# An antibody against the helices of TraF

A lone phenylalanine, the only aromatic residue in a highly acidic sequence, lay among the helical leucines and carboxylates of this binding site. The target was the conjugal transfer protein TraF from Aliivibrio, or possibly one domain of it, and the binder was an antibody Fv.

Target sequence: PEGPQGPEGPQGPEGPSGPDESAILDDMNDSLNDMASEISQGGLTPSEIDDMQAELDDMQTELDALPDSPEKAGVQEDIDELNNFLEDLES

Starting design: VH: EVQLVQSGAEVKKPGESLKISCKGSGYTLTYDASGWVRQMPGKGLEWMGDIGSLLGRKTYSEKFKVQVTISADKSISTAYLQWSSLKASDTAMYYCARSTLDLDIYTYNDFDYWGQGTLVTVSS VL: DIVMTQTPLSLSVTPGQPASISCRSSQSVLNSKGINYLHWYLQKPGQSPQLLIYKASNRFSGVPDRFSGSGSGTDFTLKISRVEAEDVGVYYCSQNVGGTTTFGQGTKVEIK

Predicted complex (target, then binder):
């Protein structure tokens, strides 16, 4: 048997997401990039704006359930940017 | 009311770096896409690339993708075009152009506003 | 790349007469929503380009109604119903379906 574990060193930086979380975040990034690409083509209808907002809401709910990570923070920034844009379209 | 003002003419030697700018007023870069267009002396228009309004997306023409860098600083409504090492063949007029978003009909007007152009001369 | 081909490359017009410029794309510029991502610009002598027509047939703000665009898919036309002296310059079509932009080679319009 191994000897006793030595004292724990200082807490390191937050590590990357695990494999399951990474796949979820990759899917979210793909969806966000697809949404930005559709927006850049123009011609958004009110129905498309509503659908995009609903998709972002669903994504936010799923994101909130994930542990903190640098990848999660990046997805959060992109969701916030697209939400701000879509809200400005409706005002 | 929308105005795009580009940085002044440049005279450079081959191998030098250069960064030219395009500052917008009357709107913000948050919703506009910014593009760069080259016009060689006596020639037509050549699209170089865009930087989009959302998520910092950049798209380059294959011809220019390894030759230049497009960037923006949204806080000052400014887009940039940058060379790390100029060549004599880079001598041209460079226009910036913006695709503004029409909030009333939820669509972009493609390259609806253009800067005055920046003449770049690269000679030994 | 989608190649944009303009004809004619040069056009001399008597003032007050109509002019017509053709733009043909190597691939359709019609997207899945039925929108033609085809645009027309005018570059007057010594000036920056200016937008005339966007999405095939929509006149940009301030563009006189003597300018009109038509066509779909791969074949497009810009018409000037009565050419005026201020209309001289080089006309370009462009496409940006799919996110990259290409320009036609330009059509120079002069008054004879």
């Amino acid at each position: 048997p191994e000897g006793p574990q030595g004292p724990e060193g200082p807490q390191g930086p937050e590590g990357p997401s695990g494999p399951d979380e990474s796949a979820i975040l990759d899917d979210m990034n793909d969806s966000l990039n697809d949404m930005a690409s559709e927006i850049s083509q123009g011609g958004l209808t009110p129905s498309e704006i509503d659908d995009m907002q609903a998709e972002l809401d669903d994504m936010q709910t799923e994101l909130d359930a994930l542990p903190d990570s640098p990848e999660k923070a990046g997805v959060q920034e992109d969701i916030d940017e697209l939400n701000n844009f879509l809200e400005d379209l409706e005002s | 009311e929308v105005q795009l003002v580009q940085s002044g003419a440049e005279v450079k030697k081959p191998g030098e770096s250069l960064k030219i700018s395009c500052k917008g007023s009357g709107y913000t870069l948050t919703y506009d896409a910014s593009g760069w267009v080259r016009q060689m002396p006596g020639k037509g228009l050549e699209w170089m690339g865009d930087i989009g309004s959302l998520l910092g997306r950049k798209t380059y023409s294959e011809k220019f993708k390894v030759q230049v860098t497009i960037s923006a600083d949204k806080s000052i409504s400014t887009a940039y075009l940058q060379w790390s090492s100029l060549k004599a063949s880079d001598t041209a007029m460079y226009y910036c152009a913006r695709s503004t978003l029409d909030l009333d009909i939820y669509t972009y007007n493609d390259f609806d506003y253009w800067g005055q152009g920046t003449l770049v001369t690269v000679s030994s | 790349d989608i190649v944009m081909t303009q004809t004619p490359l040069s056009l001399s017009v008597t003032p007050g007469q109509p002019a017509s410029i053709s733009c043909r794309s190597s691939q359709s510029v019609l997207n899945s929503k039925g929108i033609n991502y085809l645009h027309w610009y005018l570059q007057k002598p010594g000036q920056s380009p200016q937008l005339l027509i966007y999405k095939a047939s929509n006149r940009f703000s301030g563009v006189p109604d003597r300018f009109s665009g038509s066509g779909s898919g791969t074949d497009f036309t810009l018409k000037i119903s009565r050419v005026e002296a201020e209309d001289v310059g080089v006309y370009y079509c462009s496409q940006n379906v799919g996110g990259t932009t290409t320009f036609g080679q330009g059509t120079k319009v002069e008054i004879k």

All structures were predicted, and the effect of each change was judged from the computed interface rather than measured. Residues are numbered sequentially along each chain, not by an antibody convention. Binder residues are marked VH or VL, and all others belong to the target.

## CDR-H2 and the surface around Phe85

The first variant changed VH leucine 54 to lysine and VL asparagine 31 to glutamine. The leucine, in CDR-H2, had rested against Ile39, Glu81, Leu82 and Phe85, while the asparagine, in CDR-L1, only grazed Gln41. The calculation strongly disfavored the pair, and the starting design remained the current lead. No reliable pose emerged. A charge on a largely nonpolar patch was a plausible cause, although the two changes were not separated.

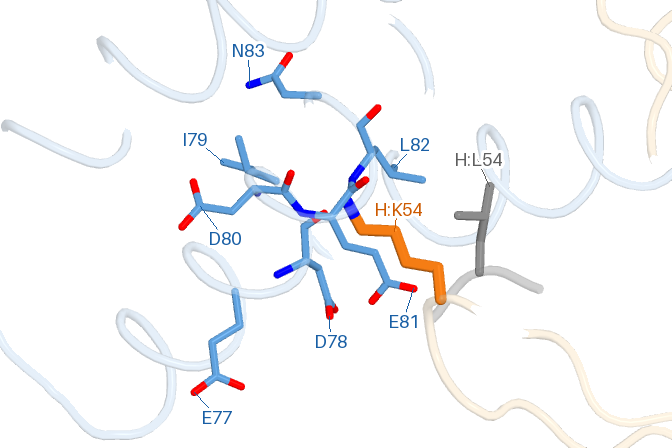
VH leucine 54 to lysine, laid onto the earlier pose near target residues Glu77 to Asn83, with the old side chain gray, the new one orange and the target blue. Throughout, dashed lines are the polar contacts of just the one model drawn; the text counts only contacts that most of the models share.

The next variant changed only VH leucine 54 to tryptophan, at the same patch. It was far inferior by the score and could not be placed with confidence. The bulky ring may have been hard to accommodate in the loop as it then stood.

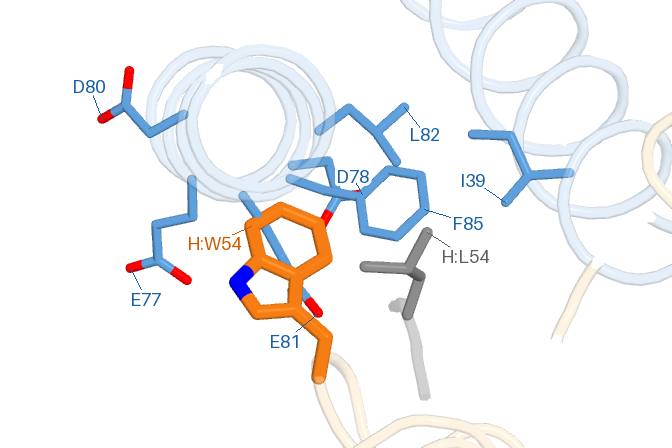
VH leucine 54 to tryptophan, laid onto the earlier pose near Ile39, Glu81, Leu82 and Phe85.

Another variant combined VH leucine 54 to methionine with VH leucine 55 to histidine. VH Leu55 had touched Leu32, Ala36, Asp78, Glu81 and Leu82, and its backbone had hydrogen-bonded to Glu81. The predicted effect was strongly negative. Without a trustworthy pose the cause was uncertain, but a polar ring may have been a poor substitute for leucine.

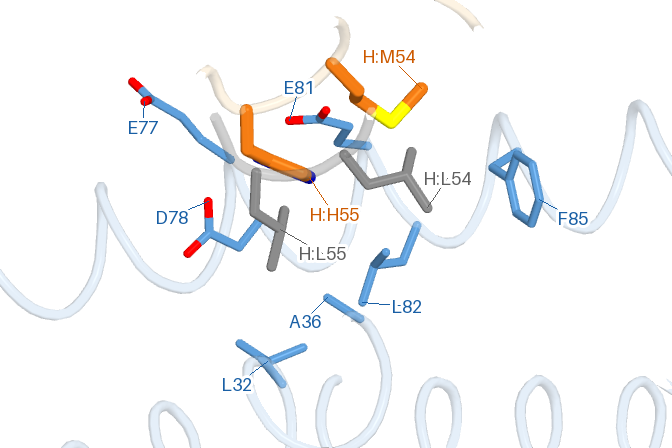
VH leucine 54 to methionine and leucine 55 to histidine, laid onto the earlier pose near Leu32, Ala36, Asp78, Leu82 and Phe85.

## CDR-H2 together with CDR-H3 and CDR-L3

VH glycine 52 to phenylalanine was tried with VH tyrosine 106 to lysine. The glycine, in CDR-H2, had made no lasting contact. The tyrosine, in CDR-H3, had lain against Leu44, Ile49 and Leu89, with a backbone-to-backbone hydrogen bond to Gly43. The modelled interface improved, and this variant became the current lead.

VH Phe52 now reached Ser40. VH Lys106 lost Leu44 but kept the other contacts and added a hydrogen bond to the Leu89 backbone. Lysine can pack with its hydrocarbon stem while its tip donates a hydrogen bond, so either this or the new ring could have explained the gain.

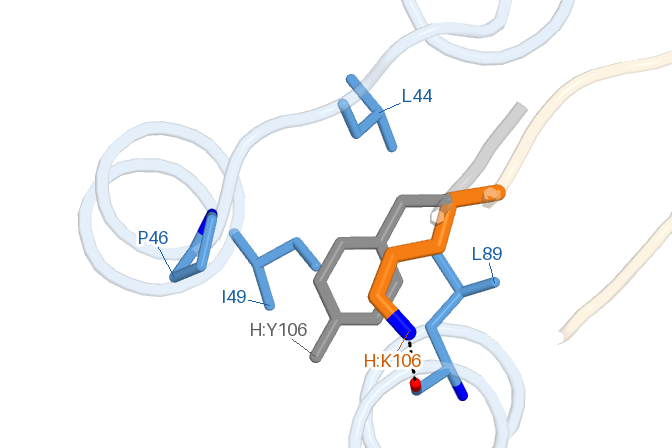
VH tyrosine 106 to lysine, with Leu44, Pro46, Ile49 and Leu89.

On this background, VH leucine 54 to tryptophan was tried again, the leucine still touching Ile39, Glu81, Leu82 and Phe85. The calculation favored it, and it was carried forward.

The tryptophan kept all those partners except Ile39, and its neighbors adjusted. VH Phe52 gained Ala36, VH Arg57 gained hydrogen bonds to Asn29, and VH Leu55 let go of Glu81. The same change had thus given opposite outcomes, which suggested that VH Phe52, VH Lys106 or both allowed a loop arrangement that suited the larger ring.

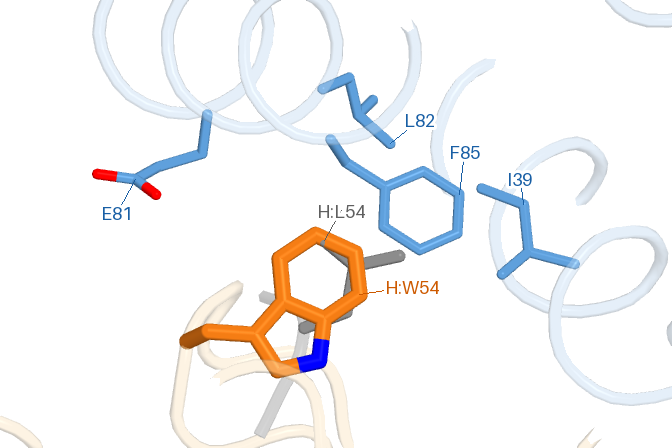
VH leucine 54 to tryptophan, with Ile39, Glu81, Leu82 and Phe85.

In CDR-L3, VL glycine 98 to glutamine replaced a residue that just brushed Gln41. The score was essentially unchanged, and the glycine stayed. The glutamine's contact was equally faint, so its extra atoms apparently found little to do.

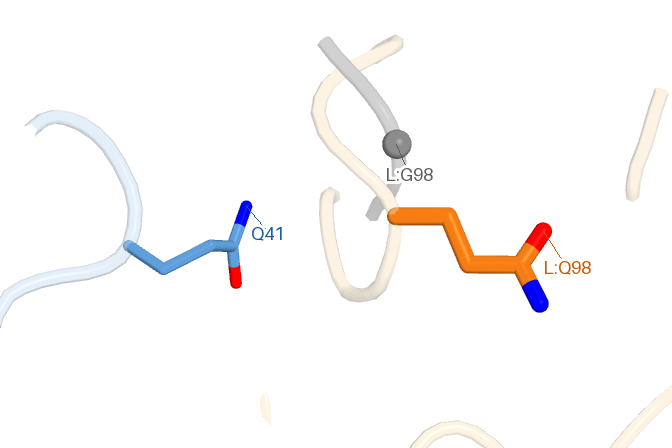
VL glycine 98 to glutamine, beside Gln41.

The following variant returned VH tryptophan 54 to leucine and changed VH lysine 106 to leucine. The tryptophan had covered Glu81, Leu82 and Phe85, and the lysine had engaged Gly43, Ile49 and Leu89. The modelled interface deteriorated, and neither change was kept.

VH Leu106 lost Ile49 and the hydrogen bond to Leu89, which its side chain could not make. VH Leu54 regained Ile39, but the VH Arg57 bonds to Asn29 and the VH Phe52 contact with Ala36 disappeared. Losses in either loop could have been responsible.

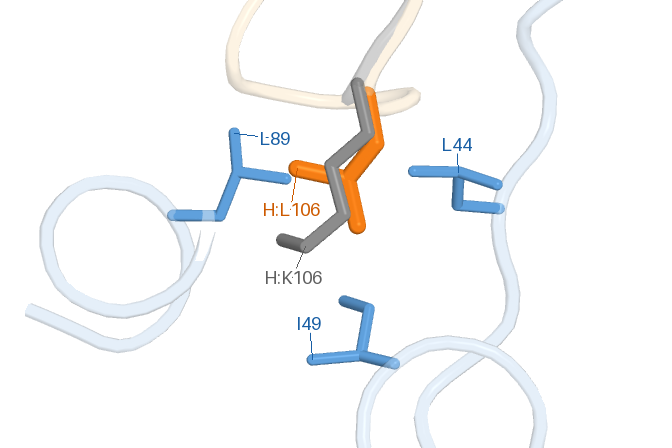
VH lysine 106 to leucine, with Leu44, Ile49 and Leu89.

## The contacts around Asp78

VH leucine 55 to arginine came with VH leucine 103 to lysine. The former leucine had sat against Asp78 and Leu82, and the latter, in CDR-H3, against Leu89. This variant was far inferior to the current lead by the score.

VH Arg55 formed salt bridges with Glu77 and Asp78, but VH Lys103 found no steady partner and the pose shifted. VH Trp54 left Phe85, and VH Tyr31 lost its hydrogen bond to Asp88. Even on so acidic a target, new charge pairs apparently could not repay the disturbed packing.

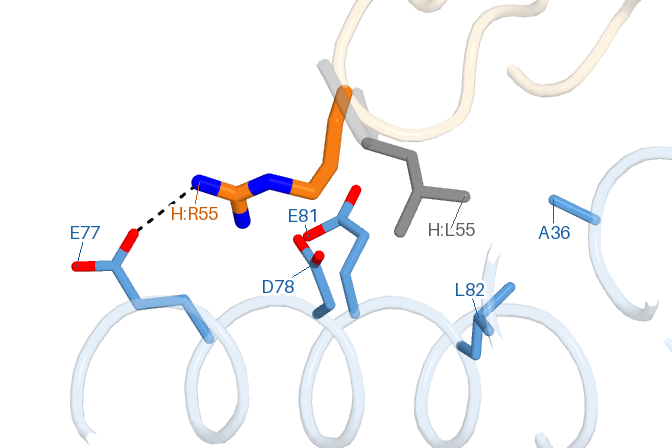
VH leucine 55 to arginine, with Ala36, Glu77, Asp78, Glu81 and Leu82.

A single change, VH leucine 55 to glutamine, altered the same contact with Asp78 and Leu82. Its predicted effect was large and negative, and no dependable pose was found. Because glutamine is polar but uncharged, the result pointed to a need for nonpolar packing here.

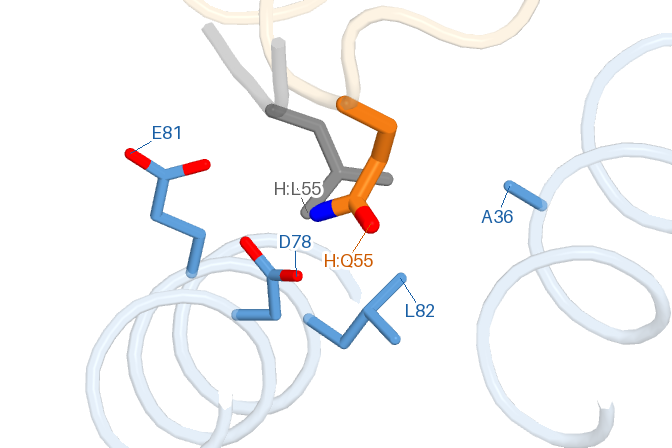
VH leucine 55 to glutamine, laid onto the earlier pose near Ala36, Asp78, Glu81 and Leu82.

Next came VH tryptophan 54 to isoleucine, at the Phe85 patch, with VH arginine 57 to asparagine. The arginine had hydrogen-bonded to Asn29 and Asn33, leaned on Leu32 and Asn33, and formed a salt bridge with Asp78. The calculation disfavored the combination.

VH Ile54 touched only Phe85, and VH Asn57 merely skimmed Asn33, Ala36, Ser37 and Ser40. Both smaller side chains probably lacked reach, though their shares of the loss were unknown.

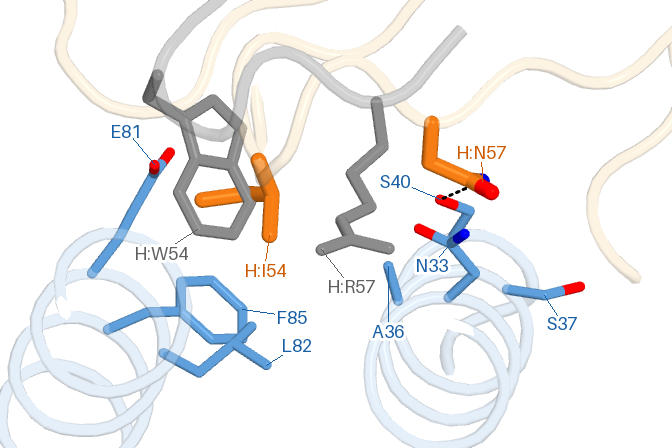
VH arginine 57 to asparagine and tryptophan 54 to isoleucine, with Asn33, Ala36, Ser37, Ser40, Glu81, Leu82 and Phe85.

## The helix end at Ser40 and Gln41

VL tyrosine 37 to glutamine replaced a CDR-L1 residue that lay against Gln41 and hydrogen-bonded to its backbone. The predicted effect was about neutral, so the current lead stood. The glutamine preserved the bond without the packing, and VL Lys33 gained a bond to the Gly42 backbone, perhaps an even trade.

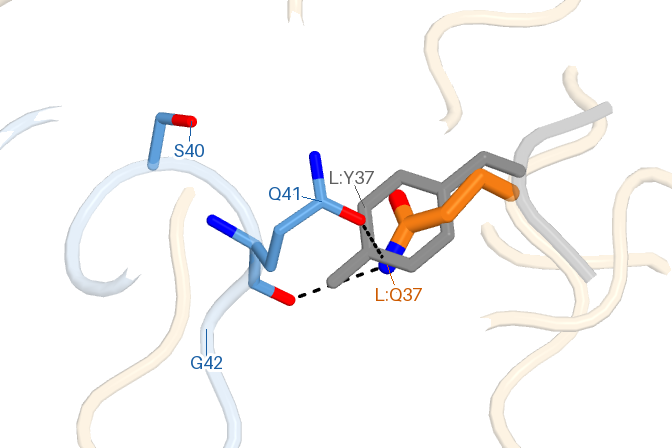
VL tyrosine 37 to glutamine, with Ser40, Gln41 and Gly42.

VL tyrosine 37 to glutamine was then paired with VH alanine 33 to isoleucine, at a CDR-H1 position that had no steady target contact. The pair was superior by the score and became the current lead.

VH Ile33 met Ser40, while VL Gln37 packed against Gln41 and hydrogen-bonded to both its backbone and side chain. Since the glutamine alone had been neutral, the isoleucine seemed to make the difference, either directly or by helping the glutamine settle.

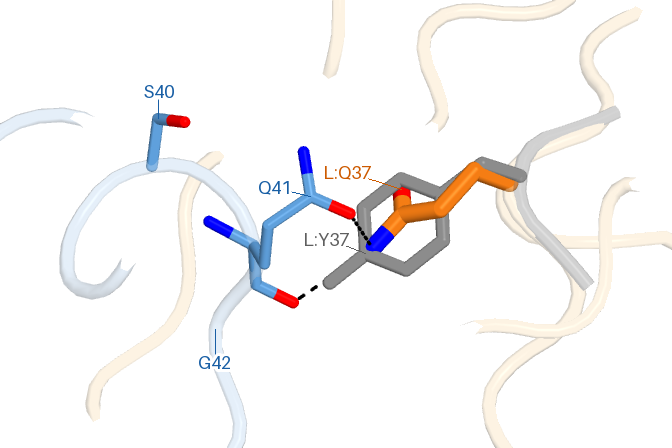
VL tyrosine 37 to glutamine in the paired variant, with Ser40, Gln41 and Gly42.

## The Phe85 helix and the CDR-L1 rim

VH leucine 55 to histidine was combined with VL asparagine 31 to serine. The leucine had contacted Asp78 and Leu82, whereas the asparagine scarcely reached Gln41. The modelled interface deteriorated sharply, leaving no convincing pose. Histidine was the likelier cause, given the other replacements at VH position 55, but it was not tested alone.

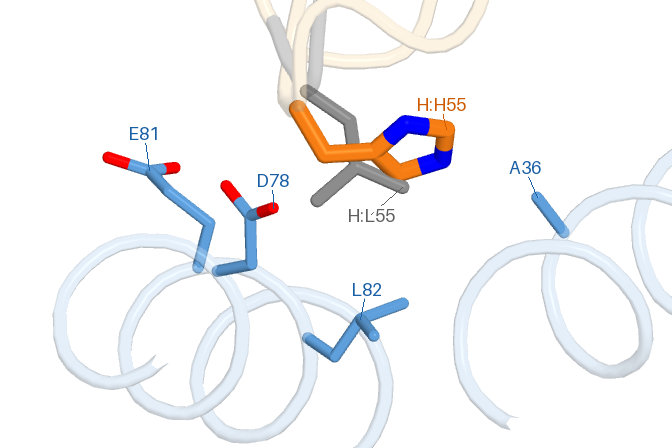
VH leucine 55 to histidine, laid onto the earlier pose near Ala36, Asp78, Glu81 and Leu82.

Another variant changed VH tyrosine 31 to phenylalanine and VH tryptophan 54 to leucine. Both old rings had touched Phe85, and the CDR-H1 tyrosine had also packed against Asp88 and hydrogen-bonded to it. The calculation heavily disfavored this variant.

Lacking the hydroxyl, VH Phe31 lost Asp88 and lay against Glu81 and Phe85. VH Leu54 recovered Ile39, but VH Arg57 again lost Asn29. The added packing apparently did not compensate for the missing hydrogen bonds.

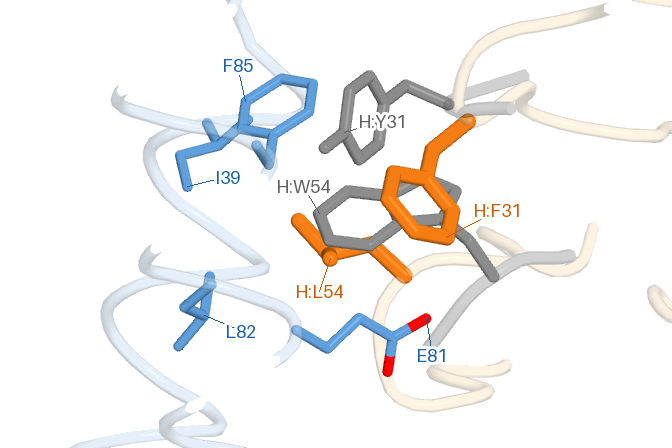
VH tryptophan 54 to leucine and tyrosine 31 to phenylalanine, with the old binder laid onto the new pose near Ile39, Glu81, Leu82 and Phe85.

VH tryptophan 54 to phenylalanine was tried with VL isoleucine 35 to asparagine. The tryptophan had covered Glu81, Leu82 and Phe85, and the CDR-L1 isoleucine had lightly brushed Gln41, Gly42 and Gly43. The predicted effect was negative, and both changes were dropped.

VH Phe54 kept the same partners, while VL Asn35 made no stable contact. VH Arg57 stopped packing against Asn29, and VL Gln37 lost its bond to the Gln41 backbone, so the cost may have been indirect.

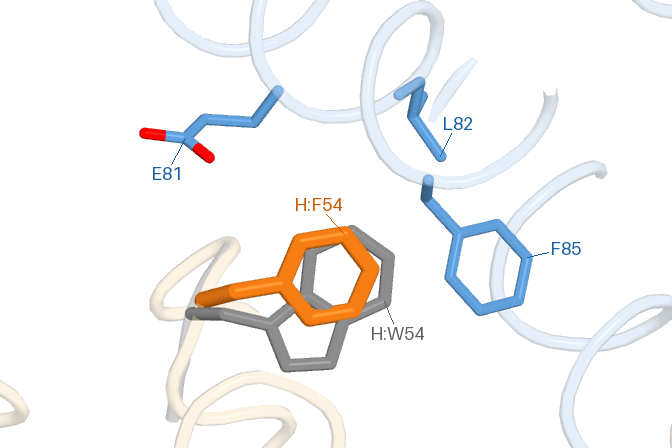
VH tryptophan 54 to phenylalanine, with Glu81, Leu82 and Phe85.

## The whole interface

The best design carried VH Ile33, Phe52, Trp54 and Lys106 together with VL Gln37. It was far superior to the start by the score, and its interface was predicted with confidence.

Final design: VH: EVQLVQSGAEVKKPGESLKISCKGSGYTLTYDISGWVRQMPGKGLEWMGDIFSWLGRKTYSEKFKVQVTISADKSISTAYLQWSSLKASDTAMYYCARSTLDLDIKTYNDFDYWGQGTLVTVSS VL: DIVMTQTPLSLSVTPGQPASISCRSSQSVLNSKGINQLHWYLQKPGQSPQLLIYKASNRFSGVPDRFSGSGSGTDFTLKISRVEAEDVGVYYCSQNVGGTTTFGQGTKVEIK

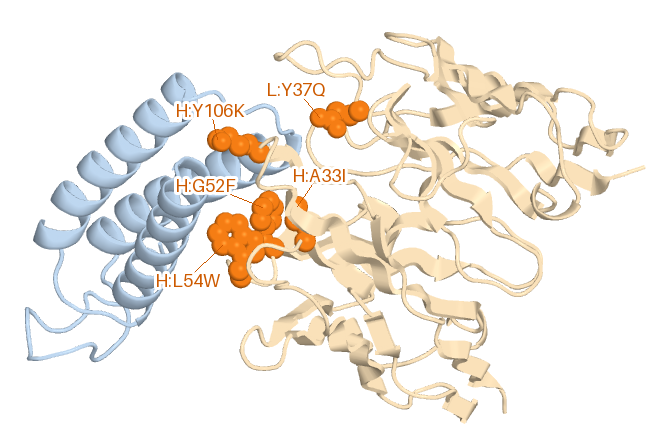
The final complex, with the target pale blue, the binder pale orange and the side chains that differ from the start as orange spheres.

Along the Phe85 helix, the predictions favored nonpolar packing edged with polar bonds. VH Tyr31 supplied a ring and a hydroxyl for Asp88, VH Leu55 met Leu82, VH Leu101 met Phe85, and framework VH Lys74 paired with Glu81. Tryptophan was preferred at VH 54, but only once VH Phe52 and Lys106 were present. The long, positive VH Arg57 linked Asn29 and Asn33 to Asp78, while VH Lys106 spanned Ile49 and Leu89.

Around Ser40, the favored design placed bulky side chains at VH 33, 52 and 108. A hydrogen-bonding residue at VL 37 held Gln41, and VL Lys33 paired with Glu48.

The predictions argued most consistently against polar or charged replacements for VH Leu55, however inviting the nearby carboxylates. On the weaker evidence of paired changes, they also discouraged shrinking VH Trp54 or Arg57, removing the VH Tyr31 hydroxyl, and putting a charge at VH 54 or 103.